Engineer: Which surface of the target does this binder cover? The target is a CARD domain-containing protein from the sponge *Amphimedon queenslandica*, perhaps only one domain of it, and the binder is a nanobody.
Target sequence: NPKDILRTHSDKLVHAISVNLYNVTDALYAKELIPQQTKDEVHVQGVADNKKASNLVYVLEGQLESSLNPEQYLIDICHVLINQQHRTLTDIATSILHQLGECVCVYIISDQYSHYISIH
Starting nanobody: QVQLVESGGGLAKPGGSLRLSCVATGTISSDNVKGWYRQAPGKDRELVAEIGFLGSTNYADSVKGRFTISRDDAKNAVYLQMSDLKSEDTAVYYCNIYSRFPSGKYASGDDYWGQGTRVTVSS

Predicted structure:
Amino acid sequence: NPKDILRTHSDKLVHAISVNLYNVTDALYAKELIPQQTKDEVHVQGVADNKKASNLVYVLEGQLESSLNPEQYLIDICHVLINQQHRTLTDIATSILHQLGECVCVYIISDQYSHYISIH
Amino acid sequence: QVQLVESGGGLAKPGGSLRLSCVATGTISSDNVKGWYRQAPGKDRELVAEIGFLGSTNYADSVKGRFTISRDDAKNAVYLQMSDLKSEDTAVYYCNIYSRFPSGKYASGDDYWGQGTRVTVSS
């Protein structure tokens, strides 16, 4: 199930997110995937980035469990991660999508960004 | 207590237009999704359209290109502009406002429904 799949990758995801924490957090909020308070907490000074990333992943796990469509919620998260254009985040997101049974095609356009296409 | 008051239903001819409005009274969490569902006689209630707190939209395939959902947070309202109406659009339309994040640290249990407004499309 989607929660078990996410949990399998959670340690790697925390480390990968901590390197790009603020951009990932802001992108998740812009896609309406996290509450405003979660975004605001990431921007608080005086807390280590890896602890903030750990809390963010914990929030994603909780939201996934309560979601009416957990598969789509996790797919949407993966699209945000891929759009960050970081190899480690893309590798994790692609692995999650594969375990969900999604067929993944990633376009790389000549100005070095990717478009994600899910083919079903 | 939150109450949702729908308006704008009524009779229309095929190809016609109607605009549904839903205004909420009371305090609702800011991270809500507002939407319209419909139920035709003898059928299950189905999603027509919904709009998230930053304006993301989701439409049933049967209404794409004909219906437009919008929200006005200053008025605590959601609207459904219905165009190119068809007889199969005949139904009672219900307004729904629910929390995007029903559990967790910042959770709200918001899930409110209106009483419905009838839309009839006939020649």

Analyst: It covers a patch built from two stretches of the target. One runs from Y29 and A30 through the loop E32, L33, I34 and P35 to Q36, Q37 and E41. The other is a helix carrying Q63 and S66. The patch is greasy in the middle, with polar groups and the acids E32 and E41 around it. Nothing here is measured in a lab: the structures are modelled, and each effect is called from a structure prediction model's own scoring of the interface. Numbering simply counts along each chain, not by an antibody scheme.

Engineer: And how does the starting nanobody sit on that patch?

Analyst: In the model, CDR2 holds the E32 side. F53 and L54 lie against Y29 and E32, and backbone hydrogen bonds from F53, L54 and G55 also reach E32. In CDR3, F101 fills the greasy part formed by L33, I34 and P35, while S103 hydrogen-bonds to the helix at Q63 and S66. CDR1 adds D31, which rests against P35.

Engineer: Take D31E/K105P, one substitution in CDR1 and one in CDR3. What consequence do you predict for target engagement?

Analyst: Probably stronger engagement, so both substitutions are carried forward as the current lead. D31 touches only P35, whereas E31 also meets Q36, and its side chain hydrogen-bonds to the Q36 backbone. K105 gives up a salt bridge with target E41, and P105 puts nothing in its place. The longer acid's extra reach may outweigh that loss, but the two changes come together, so neither can be credited alone.

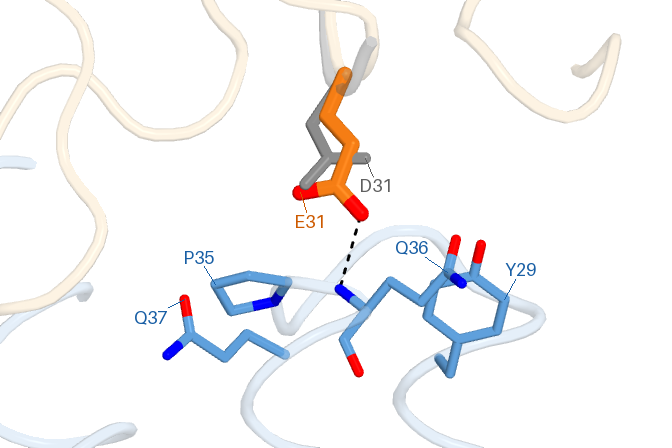
Close-up of D31E with target residues Y29, P35, Q36 and Q37; the old side chain is gray, the new one orange and the target's residues blue. Here and below, any dashes link polar atoms that lie close in one sampled model; the description keeps to bonds found in a majority of the models.

Engineer: Next is P102R in CDR3. Is binding better after it, or not?

Analyst: Better, yes, by prediction, and R102 joins the current lead. P102 only grazes target S66, and R102 makes similarly light contact with Q63 and S66. The contact gain is small. A plausible reason is that a long, charged side chain suits this polar stretch of helix better than a compact, greasy proline.

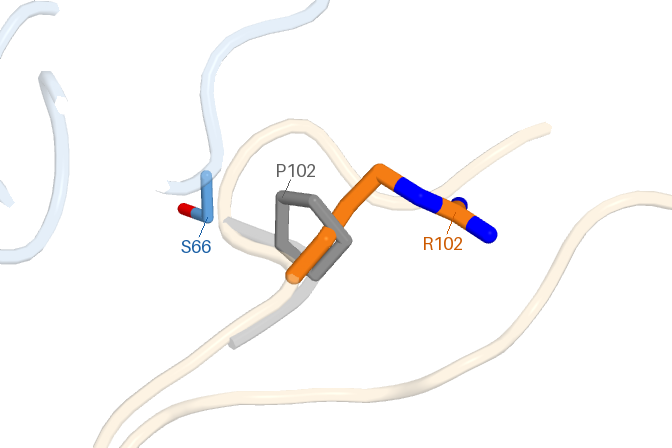
Close-up of P102R beside target residue S66.

Engineer: Now L54F/Y98R, which changes CDR2 and CDR3 together. Is this variant expected to keep, gain or lose binding?

Analyst: Likely to lose binding, and by a large margin, so the current lead stands. L54 lies against Y29, A30 and E32 and hydrogen-bonds to E32 through its backbone, while Y98 brushes L68. With both replaced, the model settles on no trustworthy placement, so no new contacts can be read. The bulkier ring at 54 and the charge brought near greasy L68 are both suspects, and this round cannot separate them.

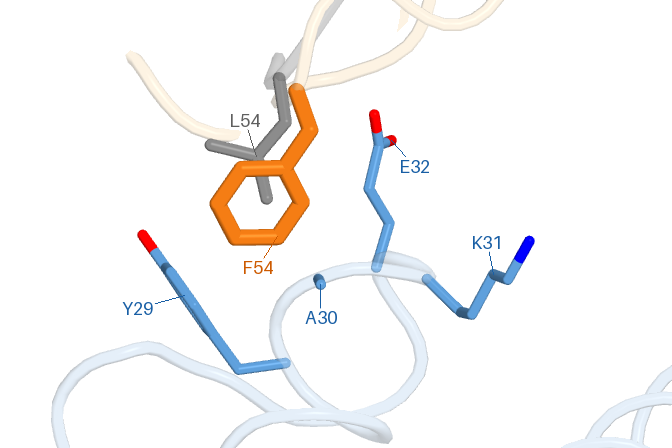
Close-up of L54F, laid onto the earlier design's pose, with target residues Y29, A30, K31 and E32.

Engineer: What about Y98F alone? Is it predicted to bind more strongly?

Analyst: No, it appears to bind more weakly, and Y98 stays. The tyrosine lightly touches target L68, but the phenylalanine has no lasting contact with the target. The only chemical difference is the hydroxyl, so losing that polar group may leave the ring less well placed. The model shows no hydrogen bond from it to the target, so this remains a guess.

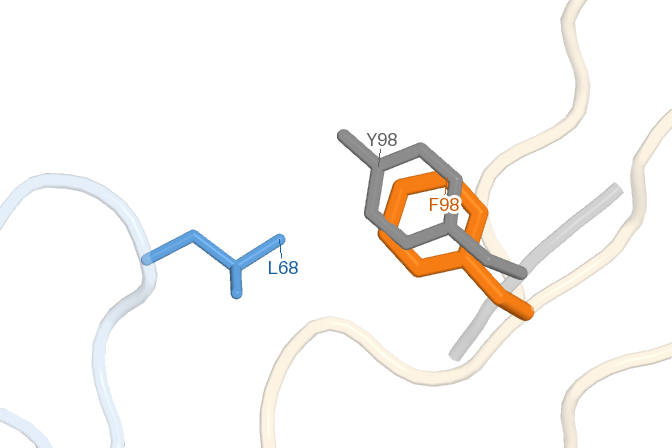
Close-up of Y98F beside target residue L68.

Engineer: F101Y goes the other way, adding a hydroxyl in CDR3. How does it alter recognition of the target?

Analyst: Predicted recognition worsens sharply, and F101 is kept. The phenylalanine sits against L33, I34, P35 and Q63. With tyrosine there, the model no longer gives a reliable pose. The likely reason is that the added polar group is poorly suited to a mostly greasy pocket, even though the aromatic ring is retained.

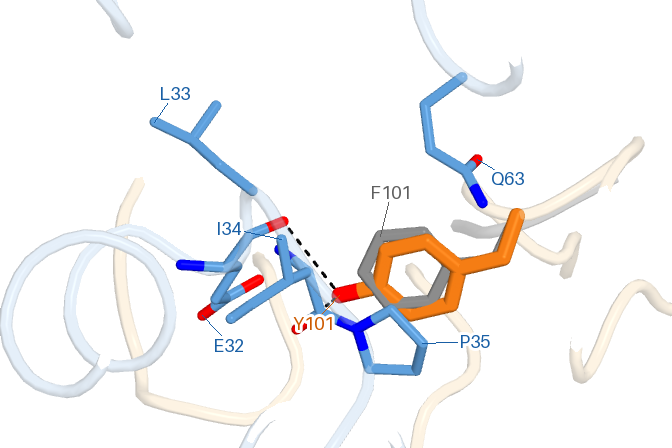
Close-up of F101Y with target residues E32, L33, I34, P35 and Q63.

Engineer: What is the impact of G104R, a little further along CDR3, on binding strength?

Analyst: Predicted binding strength is essentially unaffected, so the current lead does not change. Neither G104 nor R104 makes a lasting contact with the target, which fits the flat result. The neighbours do shift: F101 now also touches E32, R102 meets L68, and S103 swaps its earlier bonds to Q63 and S66 for a side-chain hydrogen bond to Q63. Y106 loses its hydrogen bond to E41. These gains and losses seem to balance.

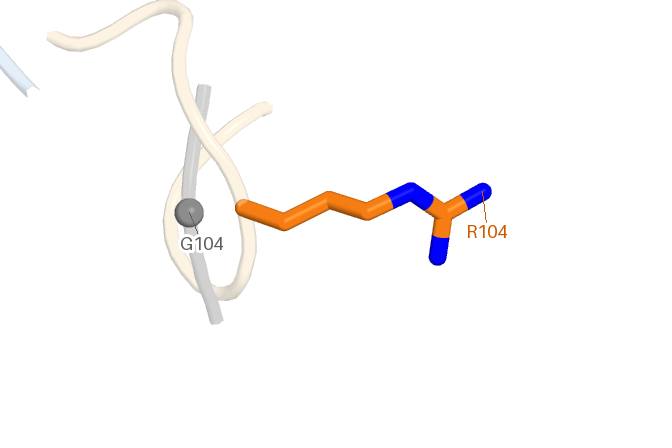
Close-up of G104R, with no target residue close enough to be drawn.

Engineer: Consider E31D/F101S, which restores the original CDR1 residue and shortens the CDR3 side chain. What do you predict for engagement?

Analyst: Probably much weaker engagement, and neither substitution is adopted. E31 touches P35 and bonds to the Q36 backbone, and F101 fills the space by L33, I34 and P35. The model cannot place the double variant with confidence. Serine is small and polar, so it would probably leave that greasy space unfilled, but the change at 31 prevents a clean assignment.

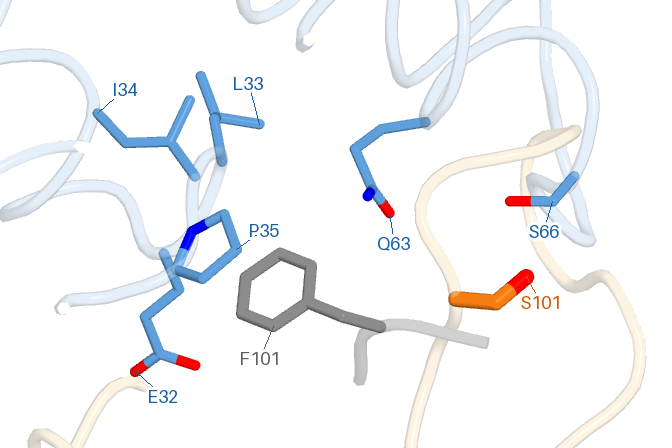
Close-up of F101S, laid onto the earlier design's pose, with target residues E32, L33, I34, P35, Q63 and S66.

Engineer: Is binding better after Y106P, or not?

Analyst: Not better; it is predicted to be about the same, and Y106 remains in the current lead. The tyrosine lies against P35, Q37 and E41 and hydrogen-bonds to E41. P106 instead skims the target's other stretch, from E65 to L68. S103 loses its hydrogen bonds to Q63 and S66, while R100 gains one to the E32 backbone and F101 also reaches E32. The loop appears able to trade one set of contacts for another.

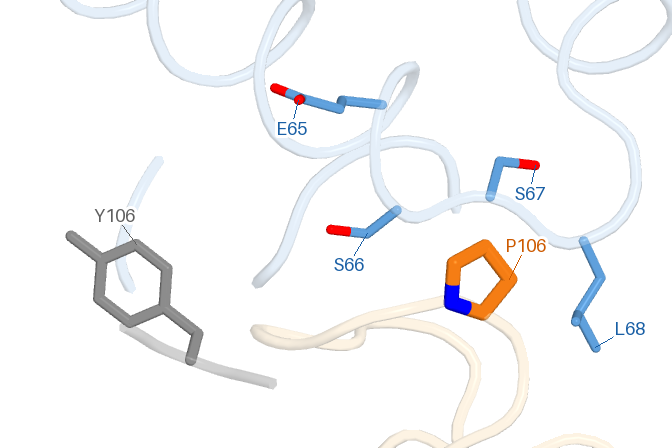
Close-up of Y106P, with the old binder laid onto the new pose, and target residues E65, S66, S67 and L68.

Engineer: Back to CDR2 with G52L/L54S. Would you expect this variant to keep, gain or lose binding?

Analyst: Likely to lose binding heavily, so both original residues stay. G52 just touches E32, and L54 covers Y29, A30 and E32. The pair leaves the model without a dependable pose. Serine offers less greasy surface than leucine, and leucine is much bulkier than glycine, so either change could hurt. The round does not say which one does.

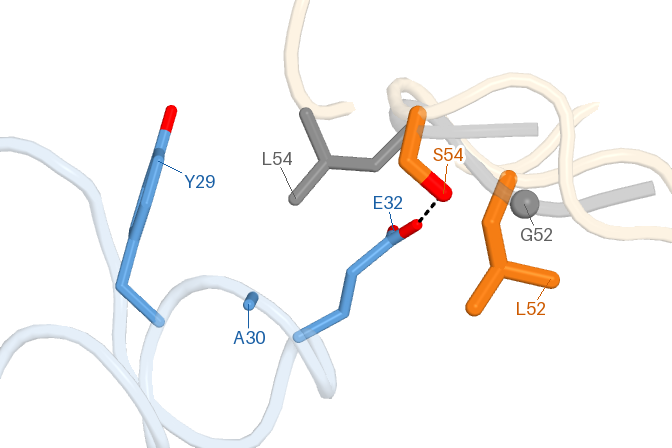
Close-up of L54S/G52L with target residues Y29, A30 and E32.

Engineer: Position 102 again, this time with R102S. Is it predicted to bind more strongly?

Analyst: No, it appears to bind more weakly, and R102 is retained. S102 actually gains a hydrogen bond to S66, where R102 has only light contact. In exchange, S103 loses its bonds to Q63 and S66, and Y106 loses its touch on P35. Similar losses at S103 accompany G104R and Y106P without a predicted penalty, so they are not a full explanation. Losing arginine's length and charge may matter too.

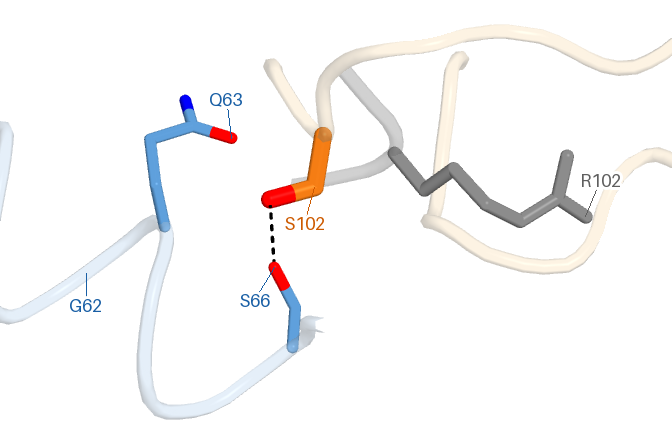
Close-up of R102S with target residues G62, Q63 and S66.

Engineer: How does E31D/L54K alter the way the binder recognises the target?

Analyst: Predicted recognition worsens, though less severely than with the other pairs involving L54, and the current lead holds. The listed contacts are unchanged: D31 still meets P35 and the Q36 backbone, and K54 still lies against Y29, A30 and E32 with its backbone hydrogen bond. Contacts therefore do not explain the loss. Placing a charge where leucine was greasy is a reasonable suspect, but E31D changes at the same time.

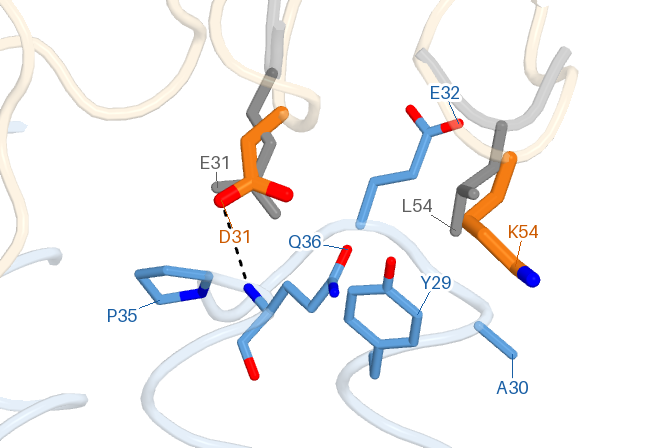
Close-up of L54K/E31D with target residues Y29, A30, E32, P35 and Q36.

Engineer: What is the impact of G52E on binding strength?

Analyst: Predicted binding strength drops sharply, and G52 stays. The glycine lightly touches target E32. Glutamate would bring a second negative charge close to that acid, and repulsion between them is the likely problem. The model finds no convincing placement for the variant.

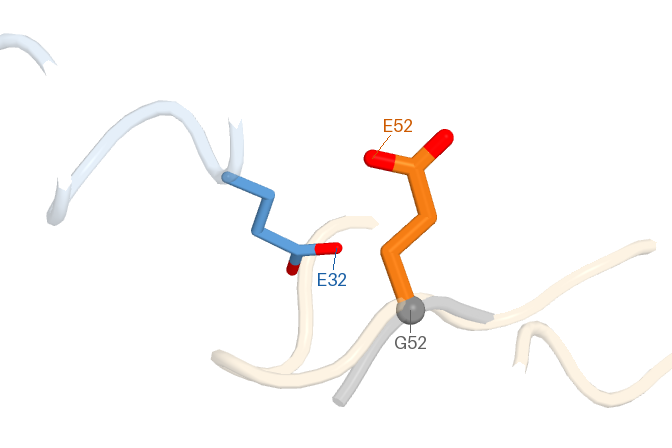
Close-up of G52E, laid onto the earlier design's pose, with target residue E32.

Engineer: Now F53Y in CDR2. What consequence do you predict for engagement?

Analyst: Probably much weaker engagement, so F53 is kept. F53 lies against Y29 and E32 and bonds to E32 through its backbone. Y53 keeps the touch on E32 but loses both Y29 and the backbone bond. Its side chain gains a hydrogen bond to the I34 backbone, and R100 gains one to the E32 backbone. The hydroxyl seems to draw the residue towards a polar partner at the expense of a better fit.

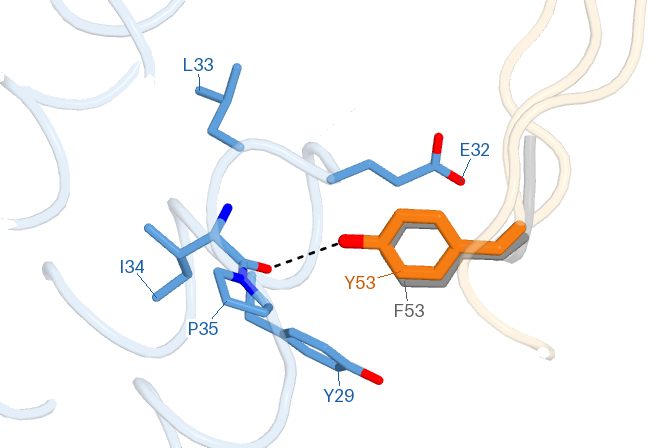
Close-up of F53Y with target residues Y29, E32, L33, I34 and P35.

Engineer: L54Y changes position 54 by itself. Is binding better, or not?

Analyst: Not; it is predicted to be much worse, and L54 remains. Y54 keeps every listed contact of the leucine: Y29, A30, E32 and the backbone bond. Elsewhere, only the touch of Y106 on P35 disappears. The contact list does not account for so large a drop. Tyrosine's greater size and its polar hydroxyl may simply fit less well there.

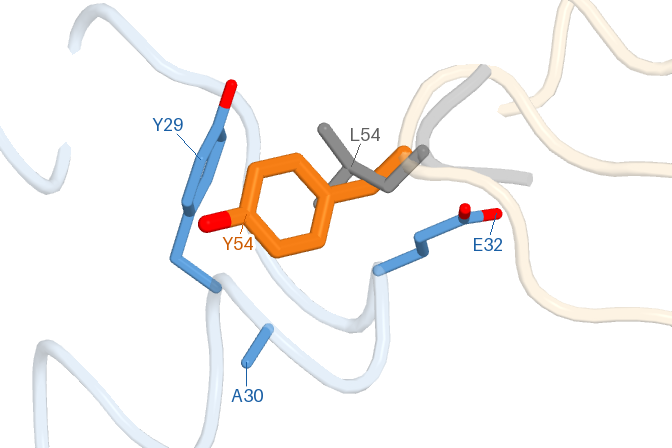
Close-up of L54Y with target residues Y29, A30 and E32.

Engineer: R100K keeps the positive charge in CDR3. Is it expected to keep, gain or lose binding?

Analyst: Likely to gain binding, so K100 enters the current lead alongside E31, R102 and P105. The contacts would not suggest it. R100 forms a salt bridge with target E32, whereas K100 only skims that residue, and Y106 also loses its contacts with P35 and E41. The contacts leave the gain unexplained. At most, the retained positive charge still suits a site beside an acid.

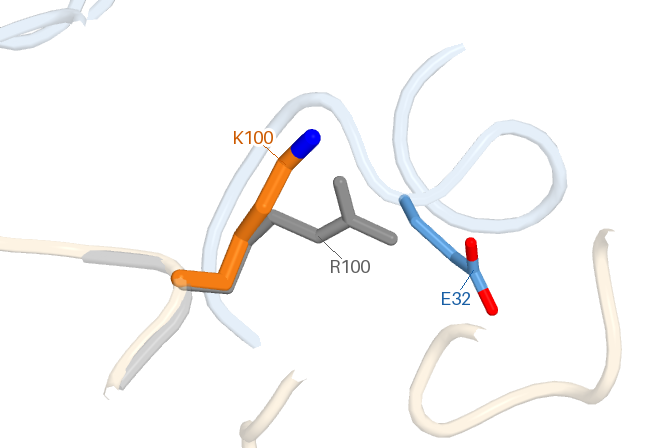
Close-up of R100K beside target residue E32.

Engineer: With K100 in place, consider F53L. Is it predicted to bind more strongly?

Analyst: No, it appears to bind far more weakly, and F53 stays. The phenylalanine covers Y29 and E32, with its backbone bonded to E32. Leucine is greasy too, but it has no aromatic ring, and the model no longer yields a reliable pose. The ring's breadth and flatness probably matter against Y29.

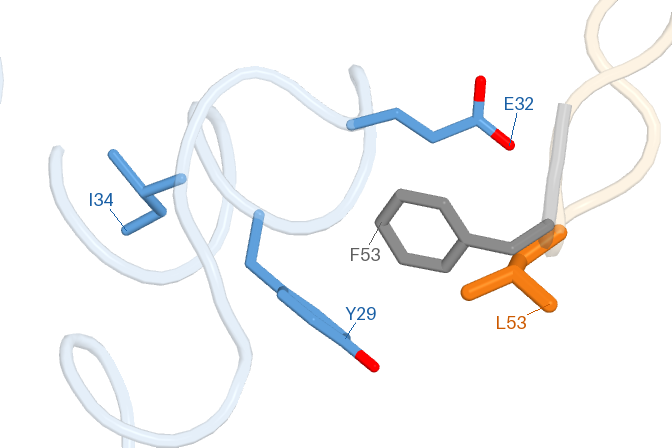
Close-up of F53L, laid onto the earlier design's pose, with target residues Y29, E32 and I34.

Engineer: How does S103V alter recognition?

Analyst: Predicted recognition is about the same, so S103 is left in place. The serine side chain hydrogen-bonds to S66 and to the G62 backbone, while its own backbone bonds to Q63. V103 keeps the backbone bond and lies against G62, Q63 and S66. Greasy contact seems to make up for the lost side-chain hydrogen bonds.

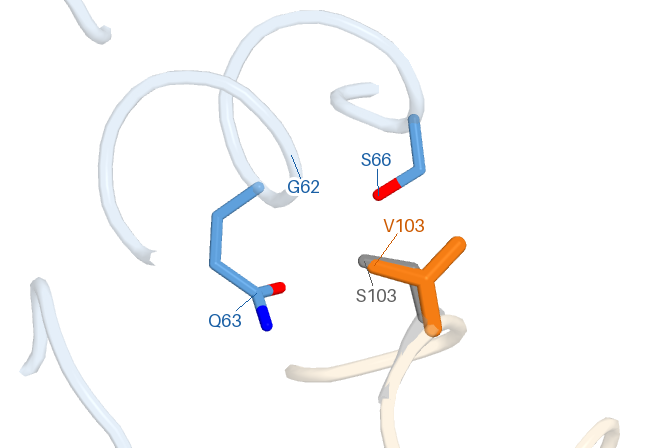
Close-up of S103V with target residues G62, Q63 and S66.

Engineer: Which design stands as the overall best, then?

Analyst: The one carrying D31E, R100K, P102R and K105P. It is predicted to be far better than the start, with moderate confidence in the modelled interface.
Final design: QVQLVESGGGLAKPGGSLRLSCVATGTISSENVKGWYRQAPGKDRELVAEIGFLGSTNYADSVKGRFTISRDDAKNAVYLQMSDLKSEDTAVYYCNIYSKFRSGPYASGDDYWGQGTRVTVSS

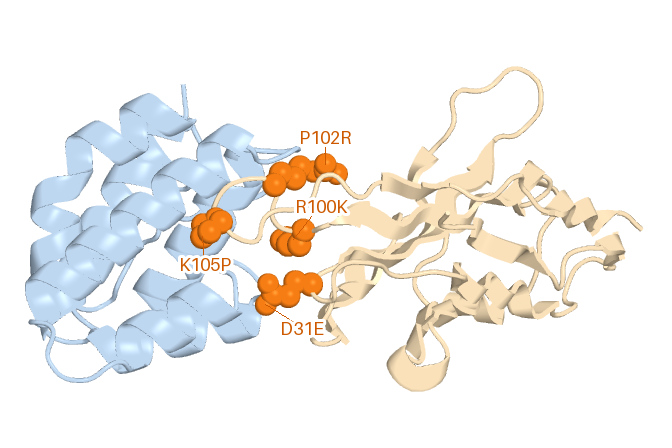
The whole final complex, with the target pale blue, the binder pale orange and the side chains that differ from the start shown as orange spheres.

Engineer: What does this target want from a binder?

Analyst: The predictions favor a greasy core that fits closely. Position 101 calls for phenylalanine against L33, I34 and P35: tyrosine alone is predicted to be far worse, and serine also fails, though paired with E31D. Position 53 needs phenylalanine against Y29 and E32, since both tyrosine and leucine are predicted to cost a great deal. Leucine is the best residue seen at 54. Tyrosine alone does badly there, while phenylalanine, serine and lysine lose only in pairs, so the case against those three is less certain.

Engineer: And around that core?

Analyst: Keep glycine at 52, near E32. Glutamate is clearly disfavored there, and leucine is doubtful because it was tried only alongside L54S. Tyrosine is preferred to phenylalanine at 98. At 102, arginine is favored over both proline and serine, and at 100 lysine is favored over arginine, even with fewer visible contacts. Glutamate at 31 and proline at 105 arrived together, so their separate worth is unknown. Positions 103, 104 and 106 tolerate the single changes tried, which makes them reasonable places to explore.

Engineer: What should a designer avoid?

Analyst: Avoid adding a hydroxyl to the phenylalanines at 53 and 101, putting negative charge beside E32, and disturbing L54. Be wary, too, of judging a design by counting contacts: L54Y keeps nearly all of them and is predicted to fall far, while R100K loses several and is predicted to improve.